# Residue replacements in a minibinder for a Streptomyces protein

The target is a peptidoglycan binding-like domain-containing protein from Streptomyces.

Target sequence: MVSLAPTASAADGWCTTTIGVDRGGYHTLVPATSGGSTSCLMGKGSSGEAVEALQLALVICHGLDTGGIDGVYGGQTVAAVRTLQSQTGLYPDGVYGPDTRGKVSWRWYASPGVGATCARL

Starting binder sequence: MIKRYRVRLKYVGKGRKVVFEESGKVVLLENLIYLFKVFSKLFEMLGVAKVVLDDSDPNYADITLEVYDEESQAVKDFFEILKKYYGIKEKKQ

A model of the two together, with the target as the first chain:
């Protein structure tokens, strides 16, 4: 595979964990590298909590069925990501990266308080 | 006052497979633990709940959600996911 030259938002490696992001009293979890960068990749065969965070957003905020929030980037997750990419003007390769990160509506929860919303970063 | 919701899963066959009796769905227990990872982190970050696994009984795995704030949308989202994918309905202890 020919790798494109990295940009500031390209990729700093595989998403292996999540980090908390807060904005205006709302909180979410976003896929990240072990070093804390949200500029990361995952695709078919990836597993772990970064995949779960993406699946939560796809299911709750986009209504796209991933087959569960099981932390396994399988065929249903690939299909959901391709659908999101097509709906938002990205090339639908089924691979999560920084461009897709920007098109995902993440699930944000108020704290203090009980509200929730779906919004892009 | 802490409210507790328990899901009791019966081991079936070999390995750590468990069955959801309402749906008949069989899963590896470890895959349910992945389901709980992101919600456990959210619950801790928000201070609204805790997920506890008790697998000390040789016949059952017990998953308890200890809820500190029943009005939390994170808690409600968790139960909606359980209902959607596993057919689980909340039962209060």

All structures and binding outcomes here are computed predictions, not laboratory measurements.

## p.Leu35Tyr

Leu35, in the binder's first helix, lies against target Ile69 and makes a backbone hydrogen bond to target Glu52. What effect is tyrosine expected to have on binding?

Essentially none. Tyr35 keeps both contacts, and its larger ring appears to add nothing. Leucine stays.

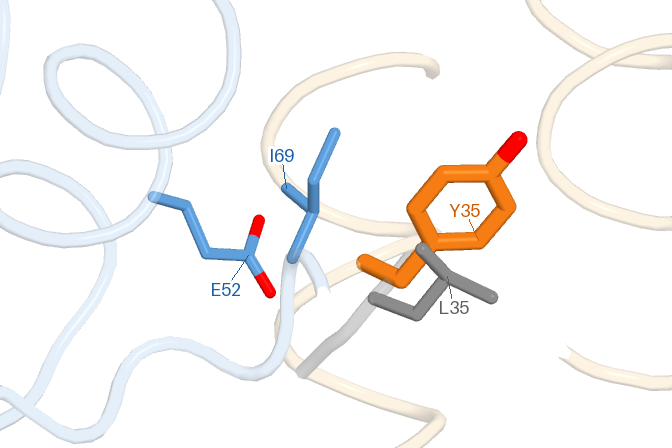
Binder p.Leu35Tyr, with the old side chain gray, the new one orange, and target Glu52 and Ile69 blue. Dashes in these pictures mark polar contacts in a single prediction; the discussion ignores those that don't recur across predictions.

## p.Gln73Glu

Gln73, in the binder's second helix, rests on target Tyr109 and Ala116. Would glutamate make predicted binding better or worse?

Neither. Glu73 keeps these neighbours and also reaches target Gly115, but its charge gains no salt bridge. Glutamine stays.

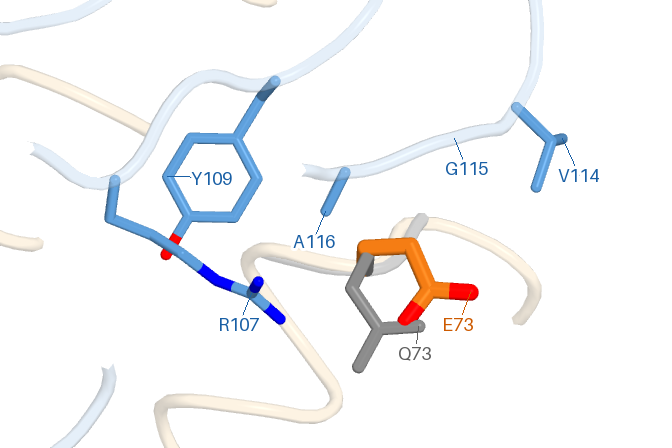
Binder p.Gln73Glu beside target Tyr109, Gly115 and Ala116.

## p.Asp77Tyr

Asp77, in the binder's second helix, forms a salt bridge with target Arg107, hydrogen-bonds to target Tyr109, and sits against that ring and target Ile60. Does tyrosine improve predicted binding?

No, predicted binding declines sharply, and the variant cannot be placed reliably on the target. Losing the charge pair and adding bulk probably both hurt.

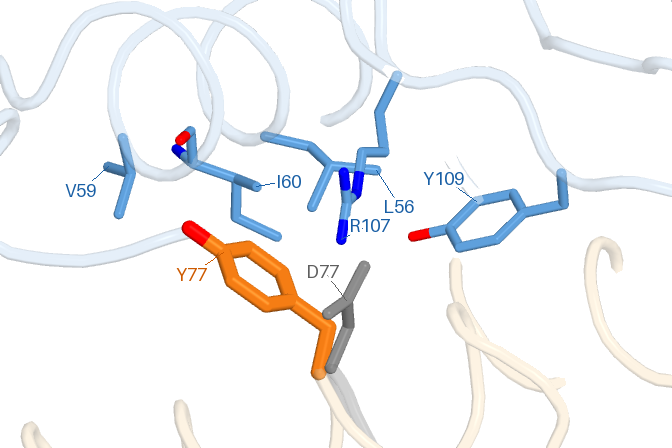
Binder p.Asp77Tyr overlaid on the earlier pose, with target Ile60, Arg107 and Tyr109.

## p.Asp77Ser

Serine offers a small polar group where binder Asp77 meets target Ile60, Arg107 and Tyr109. Does it raise predicted affinity?

No, predicted affinity drops steeply, again with no dependable bound arrangement. Since both large and small neutral residues fail, the carboxylate is probably what matters. Aspartate stays.

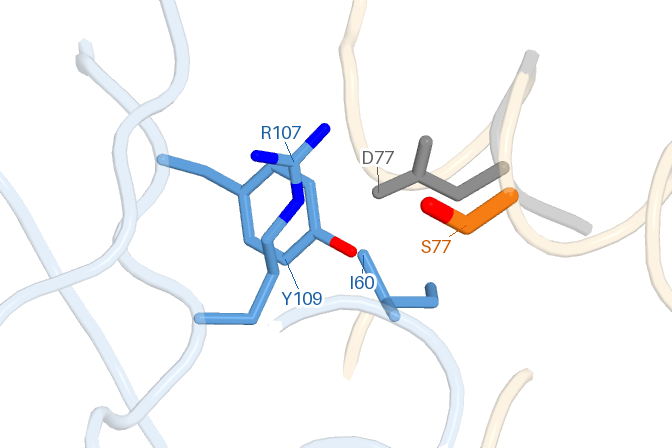
Binder p.Asp77Ser overlaid on the earlier pose, with target Ile60, Arg107 and Tyr109.

## p.Tyr34Gln

Tyr34, in the binder's first helix, leans on target Asp70. What is the expected effect of glutamine?

Binding is expected to stay about the same. Gln34 only grazes target Gly48, Glu52, Asp70 and Gly71, suggesting that the ring's contact contributes little. The replacement is not kept.

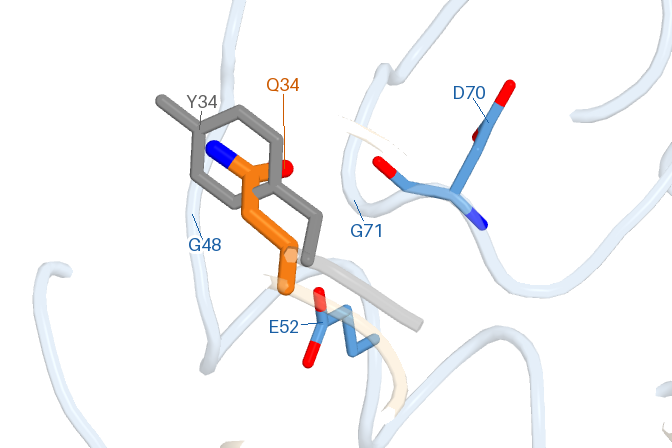
Binder p.Tyr34Gln near target Gly48, Glu52, Asp70 and Gly71.

## p.Tyr85Ile

Tyr85, in the binder's second helix, touches target Val59, Asp65, Gly67 and Gly68, hydrogen-bonding to the aspartate. Would isoleucine make modelled binding better or worse?

Neither. Ile85 settles against target Ile69 instead, while binder Tyr34 gains contact with target Glu52. The hydrogen bond seems dispensable. The starting binder remains the best design so far.

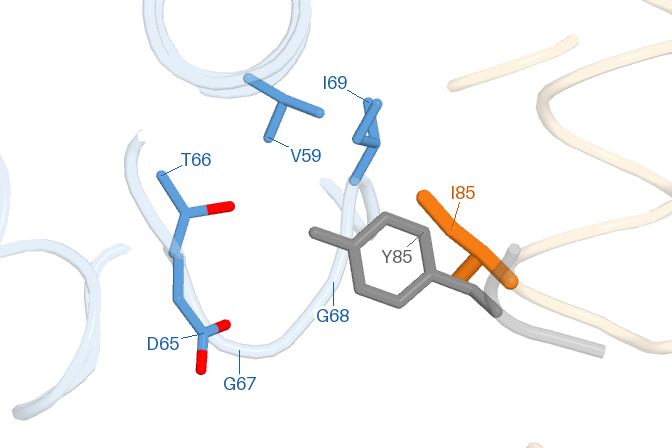
Binder p.Tyr85Ile with target Val59 and the stretch from Asp65 to Ile69.

## p.Asp69Asn

Asp69, in a binder loop, only brushes target Val114. Compared with the best design so far, does the asparagine variant have improved predicted binding?

Yes, predicted binding improves, and Asn69 is carried forward. It still hardly reaches Val114, but binder Gln73 gains a backbone-to-backbone hydrogen bond with that target residue. Binder Met45 also meets target Gly20, while binder Leu35 loses its hydrogen bond to target Glu52 and its contact with target Ile69. Removing the charge may help indirectly, by letting the loop settle.

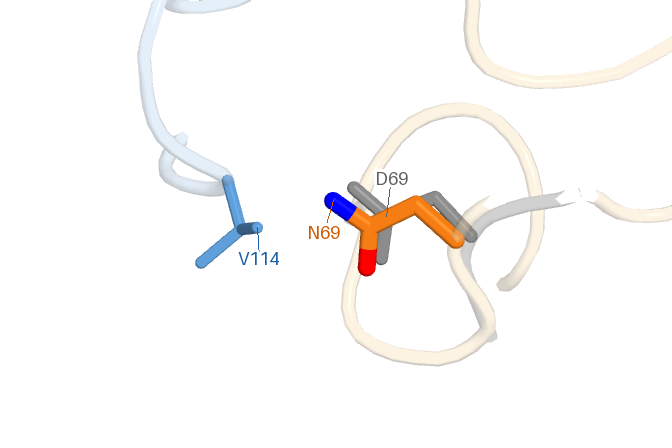
Binder p.Asp69Asn near target Val114.

## p.Ala74Phe

Ala74, in the binder's second helix, sits against target Tyr109. Does phenylalanine improve computed affinity?

No, computed affinity falls a long way. Phe74 still touches Tyr109, but binder Gln73 loses its contact with that target ring, and contacts shift along both helices. The space probably suits a methyl group and cannot take a ring without disturbing the fit.

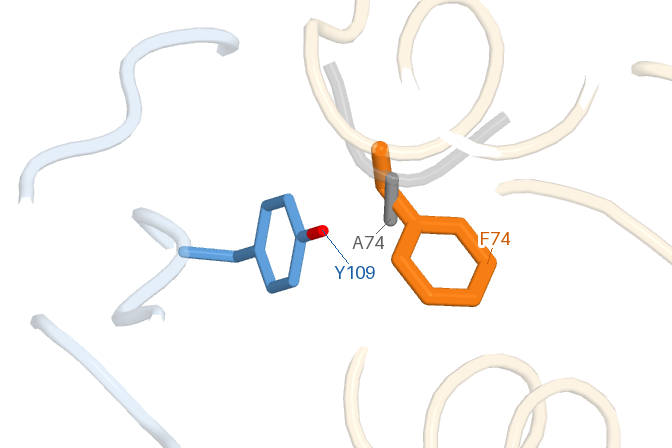
Binder p.Ala74Phe beside target Tyr109.

## p.Tyr85Ser

In the best design so far, binder Tyr85 lies against target Val59, Gly68 and Ile69. What is serine expected to do to binding?

Very little. Ser85 only skims target Gly68 and Ile69. Together with the isoleucine variant, this suggests that the position contributes little. Tyrosine stays.

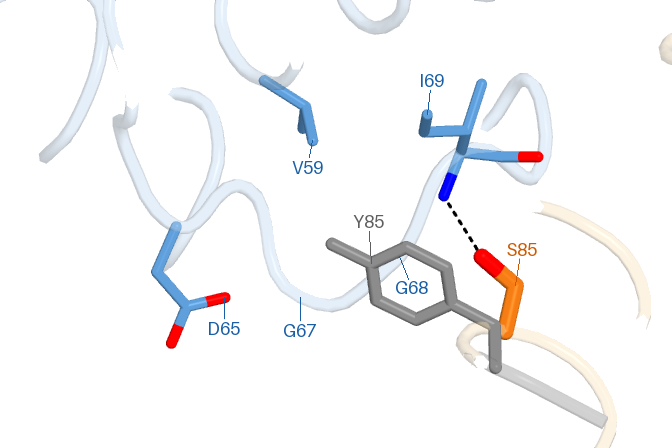
Binder p.Tyr85Ser near target Val59, Gly68 and Ile69.

## p.Lys41Tyr

Lys41, in the binder's first helix, hydrogen-bonds to target Thr17 and Thr18, rests on target Leu29, and forms a salt bridge with target Glu49. Would tyrosine make predicted binding better or worse?

Worse. Tyr41 keeps only the Leu29 contact, and binder Met45 loses touch with target Gly20 and Leu29. Contacts gained elsewhere apparently cannot replace the polar network around lysine's charged tip.

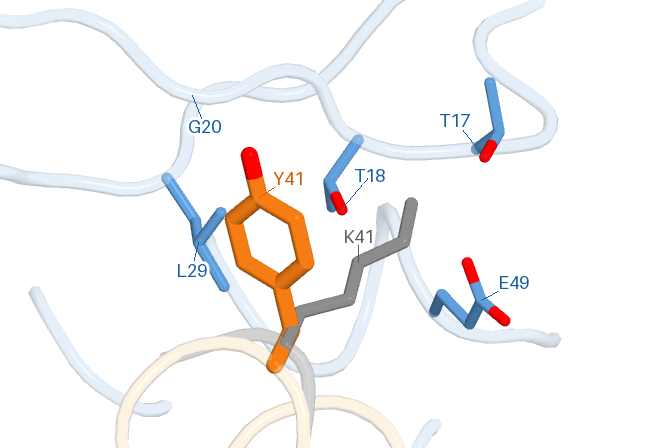
Binder p.Lys41Tyr with target Thr17, Thr18, Leu29 and Glu49.

## p.Glu90Leu

Glu90 sits in a binder loop, with no lasting target contact. Does the leucine variant show improved modelled binding?

Yes, modelled binding improves, and Leu90 is kept alongside Asn69. It makes no lasting target contact either, although binder Leu42 now touches target Thr28. The contacts do not clearly explain the gain.

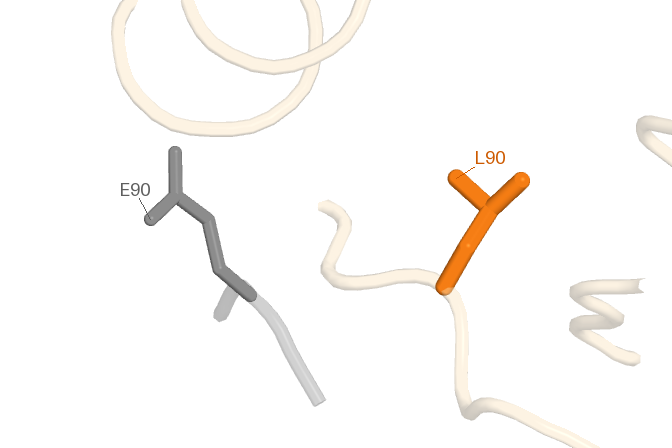
Binder p.Glu90Leu, with the earlier binder overlaid on the new pose and no target residue close enough to draw.

## p.Lys37Val

Lys37, in the binder's first helix, lies against target Glu49. Does valine improve predicted affinity?

No, predicted affinity drops, although Val37 still touches that glutamate. Lysine may offer favourable charge attraction even without a salt bridge, and branched valine is generally less suited to helices.

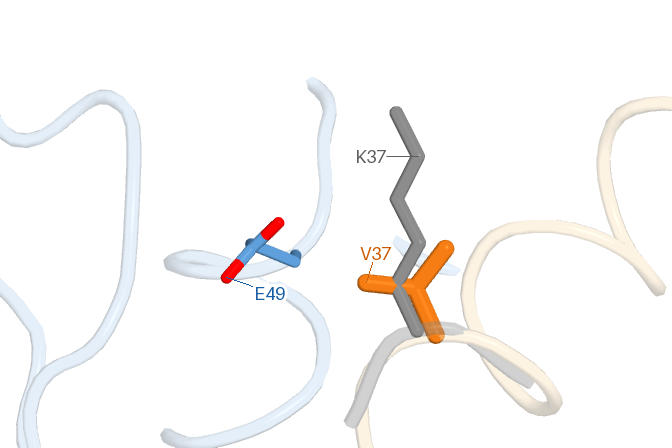
Binder p.Lys37Val beside target Glu49.

## p.Glu71Asn

Glu71, in a binder loop, rests on target Val114. What is the expected effect of asparagine?

It is expected to diminish binding. Asn71 keeps the contact, while others rearrange: binder Leu42 leaves target Thr28, for example, and binder Leu35 regains target Ile69. Glutamate's length or charge may matter.

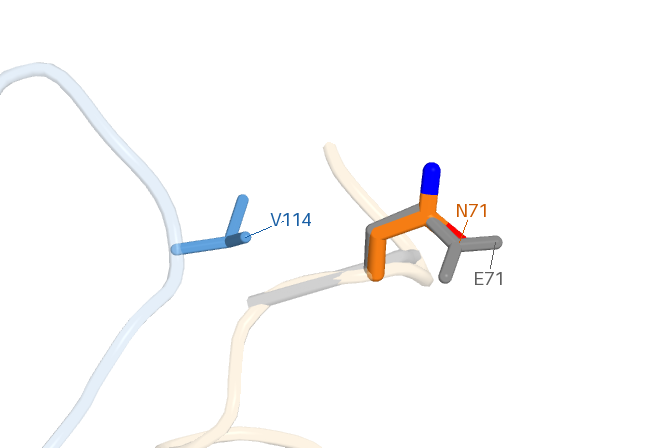
Binder p.Glu71Asn beside target Val114.

## p.Glu71Val

Valine puts a hydrophobic side chain where binder Glu71 meets target Val114. Would computed binding be better or worse?

Worse, even though Val71 keeps the contact. Both replacements here are shorter and uncharged, so they cannot separate the roles of reach and charge. Glutamate stays.

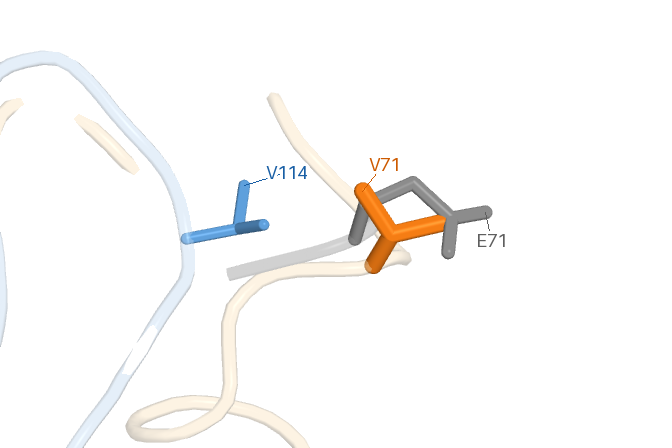
Binder p.Glu71Val beside target Val114.

## p.Met45Ala

Met45, in the binder's first helix, spans target Gly20, His27 and Leu29. Does the alanine variant have improved predicted binding?

Yes, predicted binding improves, and Ala45 is carried forward. It touches only target His27. Binder Leu46 trades target His27 for Ser111, and binder Leu42 loses target Thr28. A smaller side chain may let the helix sit more comfortably against the target's strands.

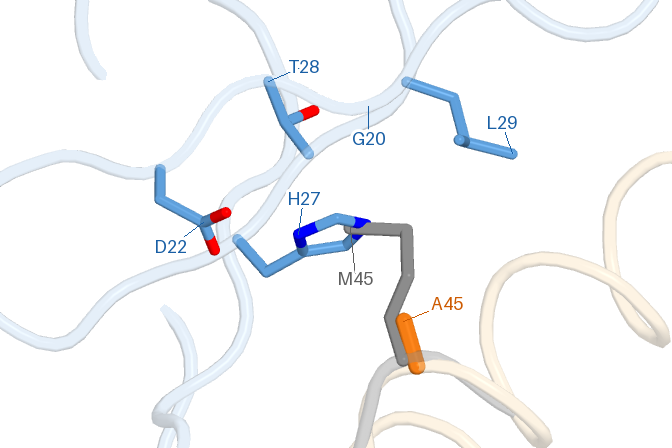
Binder p.Met45Ala with target Gly20, His27 and Leu29.

## p.Asn31Ile

Asn31, in the binder's first helix, touches target Asp70. Does isoleucine improve modelled affinity?

No, modelled affinity drops. Ile31 keeps that contact, but binder Val38 loses target Leu29. A polar amide is probably a better neighbour for the acidic aspartate than a branched hydrocarbon.

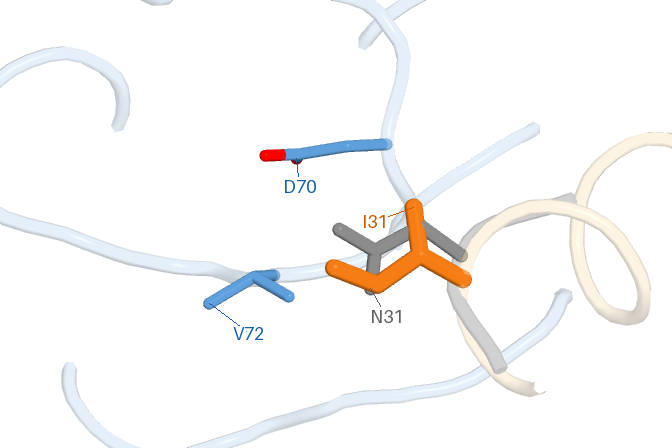
Binder p.Asn31Ile near target Asp70 and Val72.

## p.Leu42Arg

Leu42, in the binder's first helix, nestles against target Leu29 and Tyr109. What is arginine expected to do to binding?

It is expected to weaken it. Arg42 keeps both contacts and adds a salt bridge with target Glu52, but binder Asn31, Tyr34 and Leu35 lose target Asp70, Ser47 and Glu52, respectively. The bridge probably does not repay the cost of placing a charge among hydrophobic groups. Leucine stays.

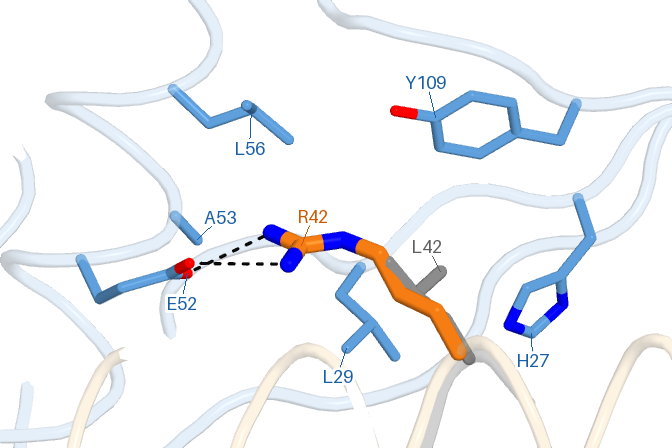
Binder p.Leu42Arg with target Leu29, Glu52 and Tyr109.

## The design with p.Met45Ala, p.Asp69Asn and p.Glu90Leu

The best design overall carries these three replacements. It has a confidently modelled interface and is predicted to bind far better than the starting binder.

Final binder sequence: MIKRYRVRLKYVGKGRKVVFEESGKVVLLENLIYLFKVFSKLFEALGVAKVVLDDSDPNYADITLEVYNEESQAVKDFFEILKKYYGIKLKKQ

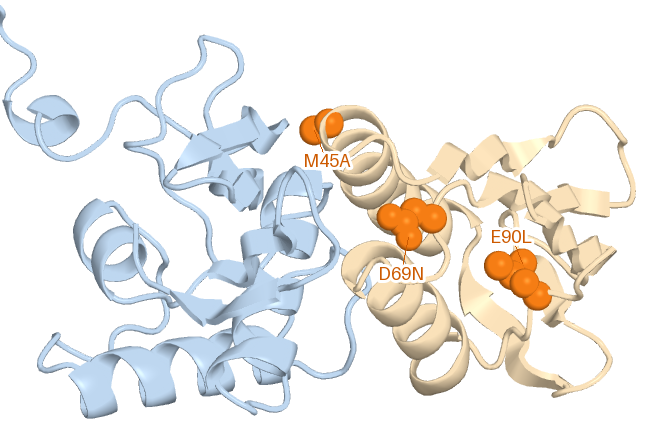
The final complex, with the target pale blue, the binder pale orange, and side chains that differ from the start as orange spheres.

The predictions favour a binder with a charged anchor on each helix: Asp77 facing target Arg107 and Tyr109, and Lys41 facing target Thr17, Thr18 and Glu49. Between them, they favour hydrophobic Leu42 against target Leu29 and Tyr109, with small residues at binder positions 45 and 74. Around this centre, binder Asn31, Lys37 and Glu71 outperform the alternatives tried, while positions 34, 35, 73 and 85 tolerate theirs. In the binder's loops, neutral Asn69 and Leu90 are preferred to the acidic originals, despite little or no direct contact.

The predictions argue against removing either anchor's charge, putting a bulky ring at binder position 74, or placing arginine at position 42. They also disfavour the branched hydrophobic residues tried at binder positions 31, 37 and 71.